Client: The target is an RNA polymerase sigma-70 region 2 domain-containing protein from an unclassified Asticcacaulis: MPAIRLETDIATAKSSGRSVDALDILIARVAAGERPALTAIYHLMAGKMLALLLDVTPDRAAAEGVITATFVAIWRRAEDFQTFPGTASDWLFSILRDEAVTALGSLDALLPAHPRLRH

The starting nanobody, numbered sequentially, is: DVQLVESGGGLVHPGGSLRLSCAASGRTFRDFLVGWFRQAPGKDREFVAAILWIGGRTYYADSVQGRFTISRDNDKNSVYLQMNSLKPEDTAVYYCAALVVDDQSNDFDDMDYWGRGTQVTVSS

In silico complex, binder last:
Amino acid sequence: MPAIRLETDIATAKSSGRSVDALDILIARVAAGERPALTAIYHLMAGKMLALLLDVTPDRAAAEGVITATFVAIWRRAEDFQTFPGTASDWLFSILRDEAVTALGSLDALLPAHPRLRH
Amino acid sequence: DVQLVESGGGLVHPGGSLRLSCAASGRTFRDFLVGWFRQAPGKDREFVAAILWIGGRTYYADSVQGRFTISRDNDKNSVYLQMNSLKPEDTAVYYCAALVVDDQSNDFDDMDYWGRGTQVTVSS
């Protein structure tokens, strides 16, 4: 009994809202109009976003355009995170996914190997 | 440099409701994560709910999700816990706690300030 539940208890505790992610705080500050918080999100996330996009398109200029559009959307929509049911990372990648679909086509056809860009 | 004062505890029948309040003296809560914890006799203290003051995003323990609502009031520098559909298992001392947050990951177990607690008893 206890051994079987140990990993579940750890995962439940970590997923139950017992911590606040640095990205949560940064998104809240973006919503409050603090431009340096958007720059901080960019420094933390843009490299990972670009790497994911370059796995599905060789066109670097298009991928960089998707990142630019993503950060415009983050700035405009940061208040929406307040009521978003997932993590800060989930929210940021949901915006990336939306912009990638708009610019690069259907995500289902492009990304079977990249679950963060699915849906 | 901040004191937290809880109020609103009491005795209530199962299925009833209570509203807890936590007021801060001195500093405003702008840079704080503010939360509620509870401790039943003979048990470890457990997280109940928290609110990140800037932005207003809320966090709940699974055991209270859907029954309890945390909220804030800027004018009174206060946080509230509305507790509905109360069960005997909710009987505990409830503590308000606050953590100065930064751009790093912030654990609820490392709260900087604690109130003295308010008793909630759910009994027939």

Consultant: All structures and changes in binding here are computed, not measured.

Client: My colleague thinks the design with Arg57Leu, Asp102Thr and Gln104Arg binds more poorly than the starting baseline. Is that true?

Consultant: Yes, it is predicted to bind far worse, with no reliable placement on the target. In CDR2, Arg57 hydrogen-bonds to the backbone of target Phe81, Phe84 and Gly86, which leucine's side chain cannot do. That loss is the likeliest cause, since the replaced CDR3 residues only graze the target.

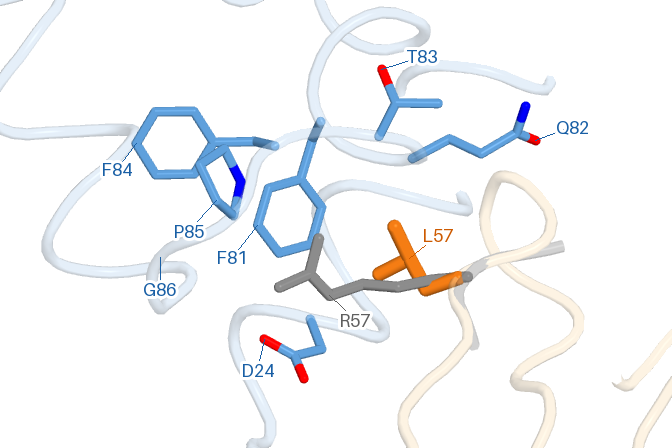
Arg57Leu overlaid on the baseline pose near target Phe81, Phe84 and Gly86, with the old side chain gray, the new orange and the target blue. In every panel, a dashed line is a polar contact in that particular model; the description keeps to bonds found in a majority of the models.

Client: Do Ile54Val, Arg57Ser and Asp109Thr weaken or strengthen binding?

Consultant: They sharply weaken predicted binding, leaving the pose uncertain. Serine is probably too short for Arg57's hydrogen bonds, and valine trims CDR2's Ile54, which rests against target Ala28, Arg29 and Ala32. CDR3's Asp109 has no steady contact to lose.

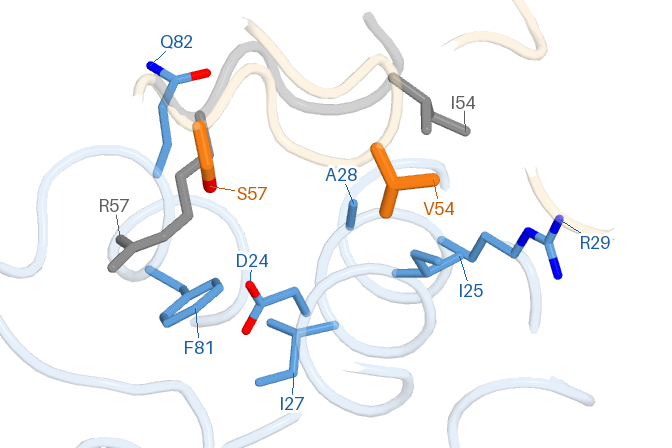
Arg57Ser and Ile54Val overlaid on the baseline pose near target Ala28, Arg29 and Phe81.

Client: We are deciding what to keep. Should Gln104Gly, Ser105Thr and Asn106Val bind worse?

Consultant: No, this design is expected to bind far better and becomes the baseline. In CDR3, Thr105 lies against target Asp21 and hydrogen-bonds to Ala22's backbone, where serine only brushed past. Val106 keeps the backbone bond to target Val20 and adds nonpolar packing there. Gly104 stays peripheral, while binder Arg57 gains a salt bridge to target Asp24. The branched side chains may seat the loop better, though the mutations share the credit.

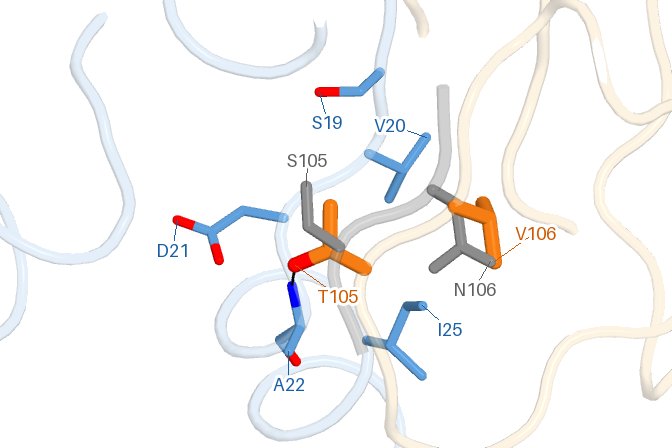
Ser105Thr and Asn106Val beside target Val20, Asp21 and Ala22.

Client: Is my colleague right that Gly55Ala, Leu99Ile and Val101Leu bind more poorly than this baseline?

Consultant: Yes, much more poorly in the prediction. CDR2's Ala55 presses on target Ala28 and Gln82, which glycine only skimmed, and CDR3's position 99 stays uninvolved. Leu101 meets target Ile25 but loses valine's backbone bond to Arg29, and binder Val106 loses its packing on target Val20. Extra bulk may unsettle the loops.

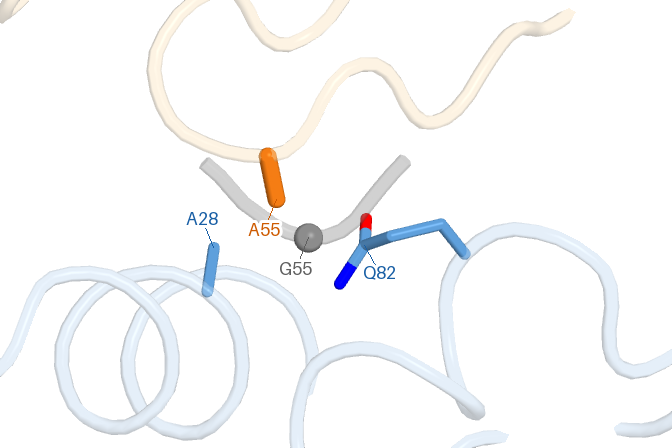
Gly55Ala beside target Ala28 and Gln82.

Client: Do Trp53Phe, Leu99Ile and Phe108Leu strengthen or weaken binding?

Consultant: Neither; predicted binding holds steady, so the baseline stays. Positions 53, in CDR2, and 99 make no lasting contact. CDR3's Leu108 keeps the backbone bond and packing with target Arg18 but gives up Ser19 and Val20. Binder Val106 also loses packing, perhaps offset by Asp109 reaching target Ser15 and Ser16.

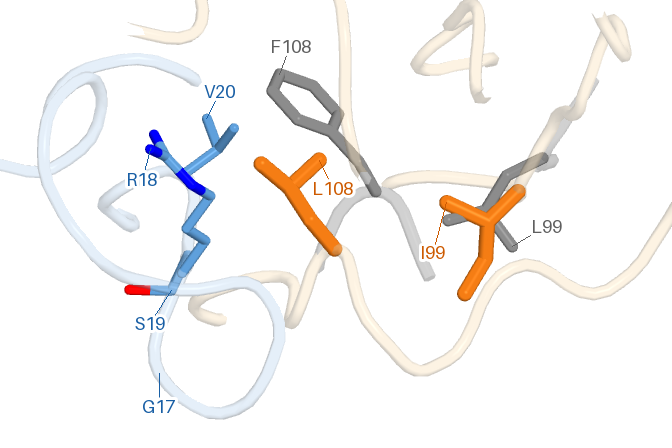
Phe108Leu and Leu99Ile, with target Arg18, Ser19 and Val20.

Client: Should we expect worse binding from Val101Asn, Asp102Trp and Thr105Ser?

Consultant: Yes, far worse, and no dependable pose emerges. Serine removes the methyl that probably helps Thr105 fit target Asp21. Asparagine makes position 101 polar, and tryptophan adds bulk where Asp102 just grazes target Ile25 and Arg29. Any of these could disturb CDR3.

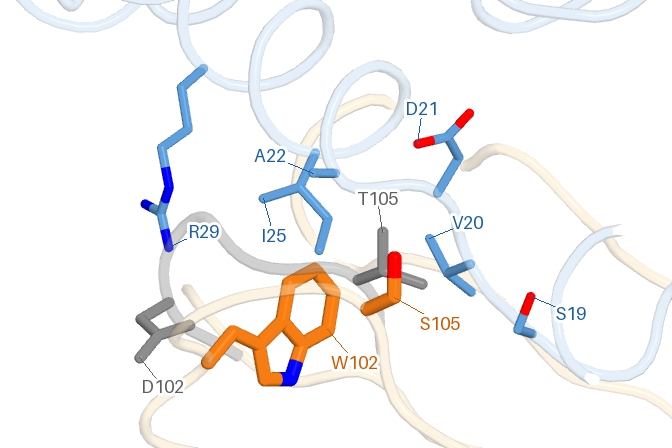
Thr105Ser and Asp102Trp overlaid on the baseline pose near target Asp21, Ala22 and Ile25.

Client: My colleague suspects Val101Leu, Asp103Phe and Phe108Leu bind more poorly. Do you agree?

Consultant: Yes, the predicted loss is large, with no settled pose. CDR3's Asp103 touches target Leu26 and forms a salt bridge with Arg29, which uncharged phenylalanine cannot. Leu108 was tolerated earlier, so suspicion falls on positions 101 and 103.

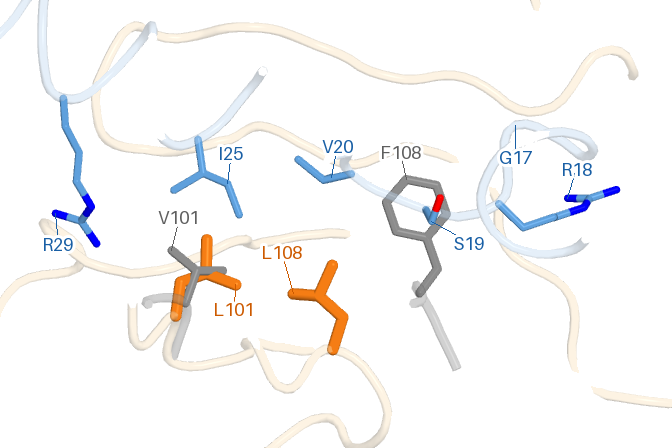
Phe108Leu and Val101Leu overlaid on the baseline pose near target Arg18, Ile25 and Arg29.

Client: Which way do Ile54Ala, Tyr59Trp and Asp103Asn move binding?

Consultant: Steeply down in the prediction, and the placement is unreliable. CDR2's Tyr59 rests on target Val20 and hydrogen-bonds to Asp24; tryptophan is larger and lacks its hydroxyl. Alanine removes most of Ile54's packing surface, and asparagine removes Asp103's charge. Each could contribute.

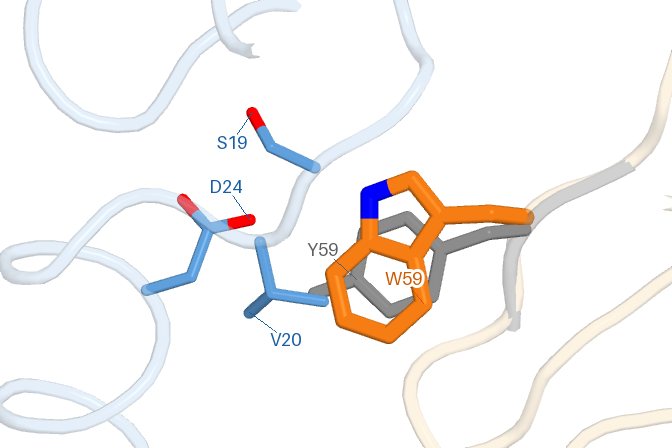
Tyr59Trp overlaid on the baseline pose near target Val20 and Asp24.

Client: For our shortlist, should Leu33Gln, Ile54Leu and Gly104Ala bind worse?

Consultant: Yes, they are predicted to bind far worse, without a trustworthy pose. CDR1's Leu33 covers target Val20, a nonpolar contact that probably suits glutamine poorly. Leucine changes the branching at 54, and alanine may restrict a bend that Gly104 allows.

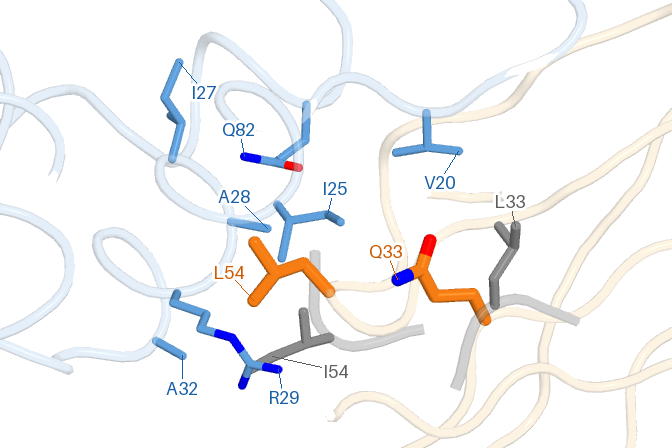
Ile54Leu and Leu33Gln overlaid on the baseline pose near target Val20, Ala28 and Ala32.

Client: Is it true, as my colleague thinks, that Leu52Trp, Arg57Ser and Val106Ile bind more poorly?

Consultant: Yes, computed binding falls heavily, and the pose is unresolved. Serine cannot supply Arg57's salt bridge to target Asp24. Larger side chains may also crowd the spots where CDR2's Leu52 meets target Ile25 and Val106 meets target Val20.

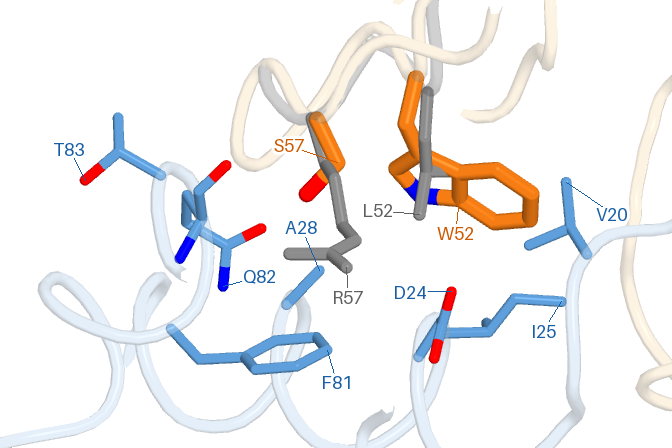
Arg57Ser and Leu52Trp overlaid on the baseline pose near target Asp24, Ile25 and Phe81.

Client: Do Arg57Thr, Tyr59Phe and Phe108Leu weaken or strengthen binding?

Consultant: They weaken it greatly in the model, which finds no convincing placement. Target Asp24 would lose both Arg57's charge and Tyr59's hydroxyl, plausibly leaving that acid without partners.

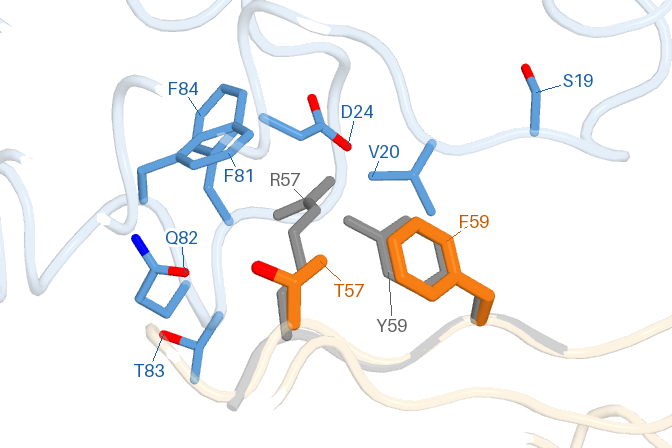
Arg57Thr and Tyr59Phe overlaid on the baseline pose near target Asp24 and Phe81.

Client: Should the design with Arg57Leu, Gly104Leu and Phe108Leu bind worse than the baseline?

Consultant: Yes, far worse by prediction, again with an uncertain pose. Leucine at 57 offers nothing polar to target Asp24 or the backbone around Phe84. Leu104 may also hinder CDR3 near target Ala22 and Ile25.

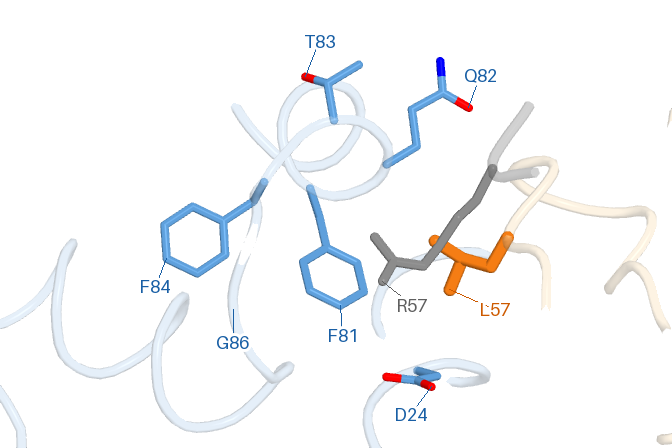
Arg57Leu beside target Asp24, Phe81 and Phe84.

Client: My colleague expects poorer binding from Trp53Phe, Val100Glu and Phe108Leu. Is that so?

Consultant: No, this design is predicted to bind better and becomes the baseline. Leu108 retains its hold on target Arg18 while shedding Ser19 and Val20, and positions 53 and 100 have no steady contact before or after. The earlier level design had Leu99Ile instead of Val100Glu, which hints that the difference lies in this stretch of CDR3, but the contacts don't explain the gain.

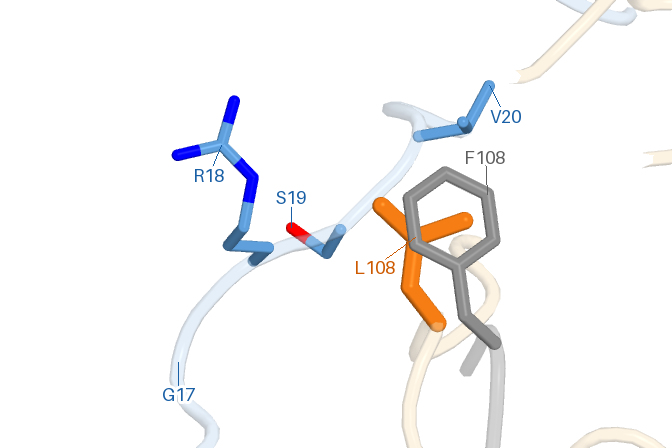
Phe108Leu beside target Arg18, Ser19 and Val20.

Client: Do Asp31Ser, Ile54Asp and Gly55Ala strengthen or weaken binding?

Consultant: They greatly weaken predicted binding, and no pose is dependable. Serine removes the salt bridge between CDR1's Asp31 and target Arg29. Aspartate puts a charge where Ile54 fits against target Arg29 and Ala32, probably a poor substitute for nonpolar packing.

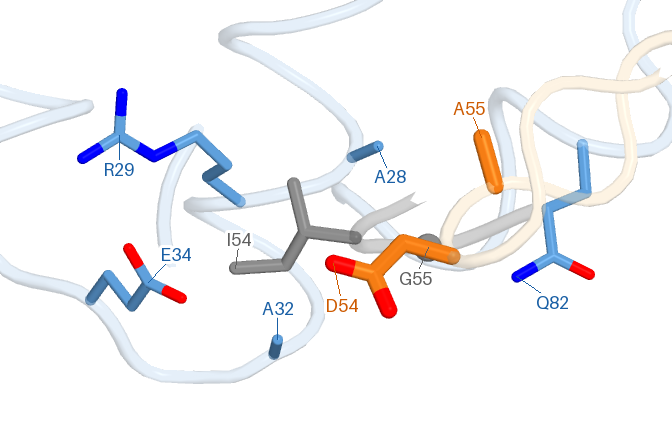
Ile54Asp and Gly55Ala beside target Ala28, Arg29 and Ala32.

Client: Before we choose, should Val101Leu, Asp103Phe and Gly104Gln bind worse?

Consultant: Yes, far worse in the prediction, and the pose shifts. Phe103 lies against target Leu26 and Arg29 without the salt bridge. Leu101 still meets target Ile25 but loses the backbone bond to Arg29, and Gln104 stays marginal. A new salt bridge from binder Asp109 to target Arg18 apparently cannot compensate.

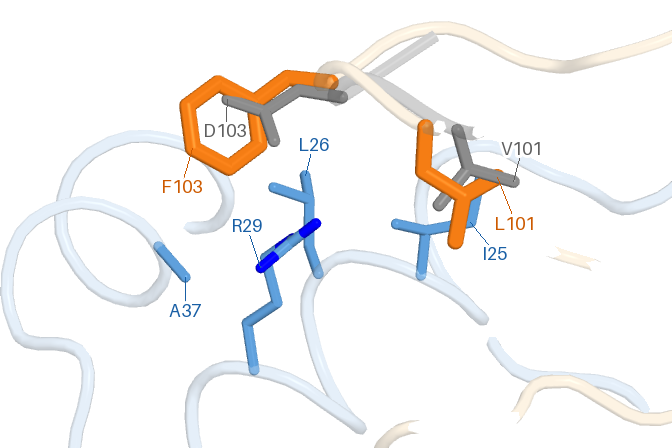
Asp103Phe and Val101Leu beside target Ile25, Leu26 and Arg29.

Client: Is my colleague right that Leu52Met, Asp102Phe and Asp103Trp bind more poorly?

Consultant: Yes, the computed drop is large. Met52 keeps leucine's contact with target Ile25, Phe102 gains a backbone bond to target Arg29, and Trp103 spreads over target Leu26, Pro36 and Ala40. Yet Asp103's salt bridge is gone, suggesting that aromatic surface does not replace charge near target Arg29.

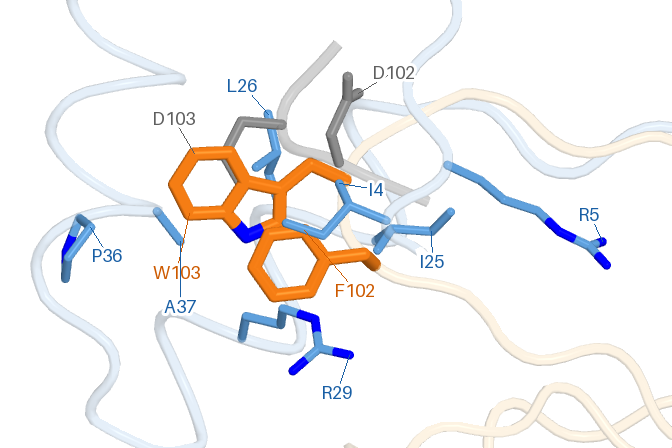
Asp103Trp and Asp102Phe beside target Leu26, Arg29 and Pro36.

Client: Which design is best overall?

Consultant: The one carrying Trp53Phe, Val100Glu, Gln104Gly, Ser105Thr, Asn106Val and Phe108Leu. It has a confidently modelled interface and is predicted to bind far better than the start: DVQLVESGGGLVHPGGSLRLSCAASGRTFRDFLVGWFRQAPGKDREFVAAILFIGGRTYYADSVQGRFTISRDNDKNSVYLQMNSLKPEDTAVYYCAALEVDDGTVDLDDMDYWGRGTQVTVSS

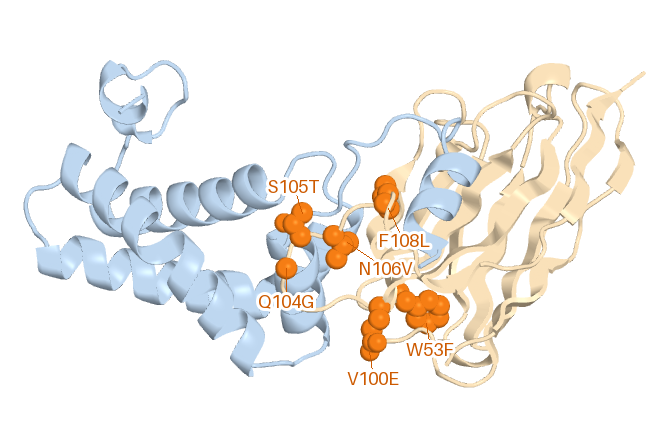
The final complex, with the target pale blue, the binder pale orange and the changed side chains as orange spheres.

Client: What does this target want from a binder?

Consultant: The predictions favor long, positively charged Arg57 and hydroxyl-bearing Tyr59 facing target Asp24, with the arginine also reaching the backbone around Phe84. They favor acids at binder positions 31 and 103 for target Arg29. Moderate nonpolar side chains supply the packing: Leu33 on target Val20, Leu52 and Val101 on target Ile25, and Ile54 on target Ala32. Along target Arg18 to Ala22, they favor backbone bonding through Val106 and Leu108, beside Thr105 and a flexible Gly104.

They disfavor replacing Arg57, Ile54 or Asp103, and enlarging Gly55, Val101 or Gly104. Because the mutations come in groups, these preferences are inferences from recurring patterns.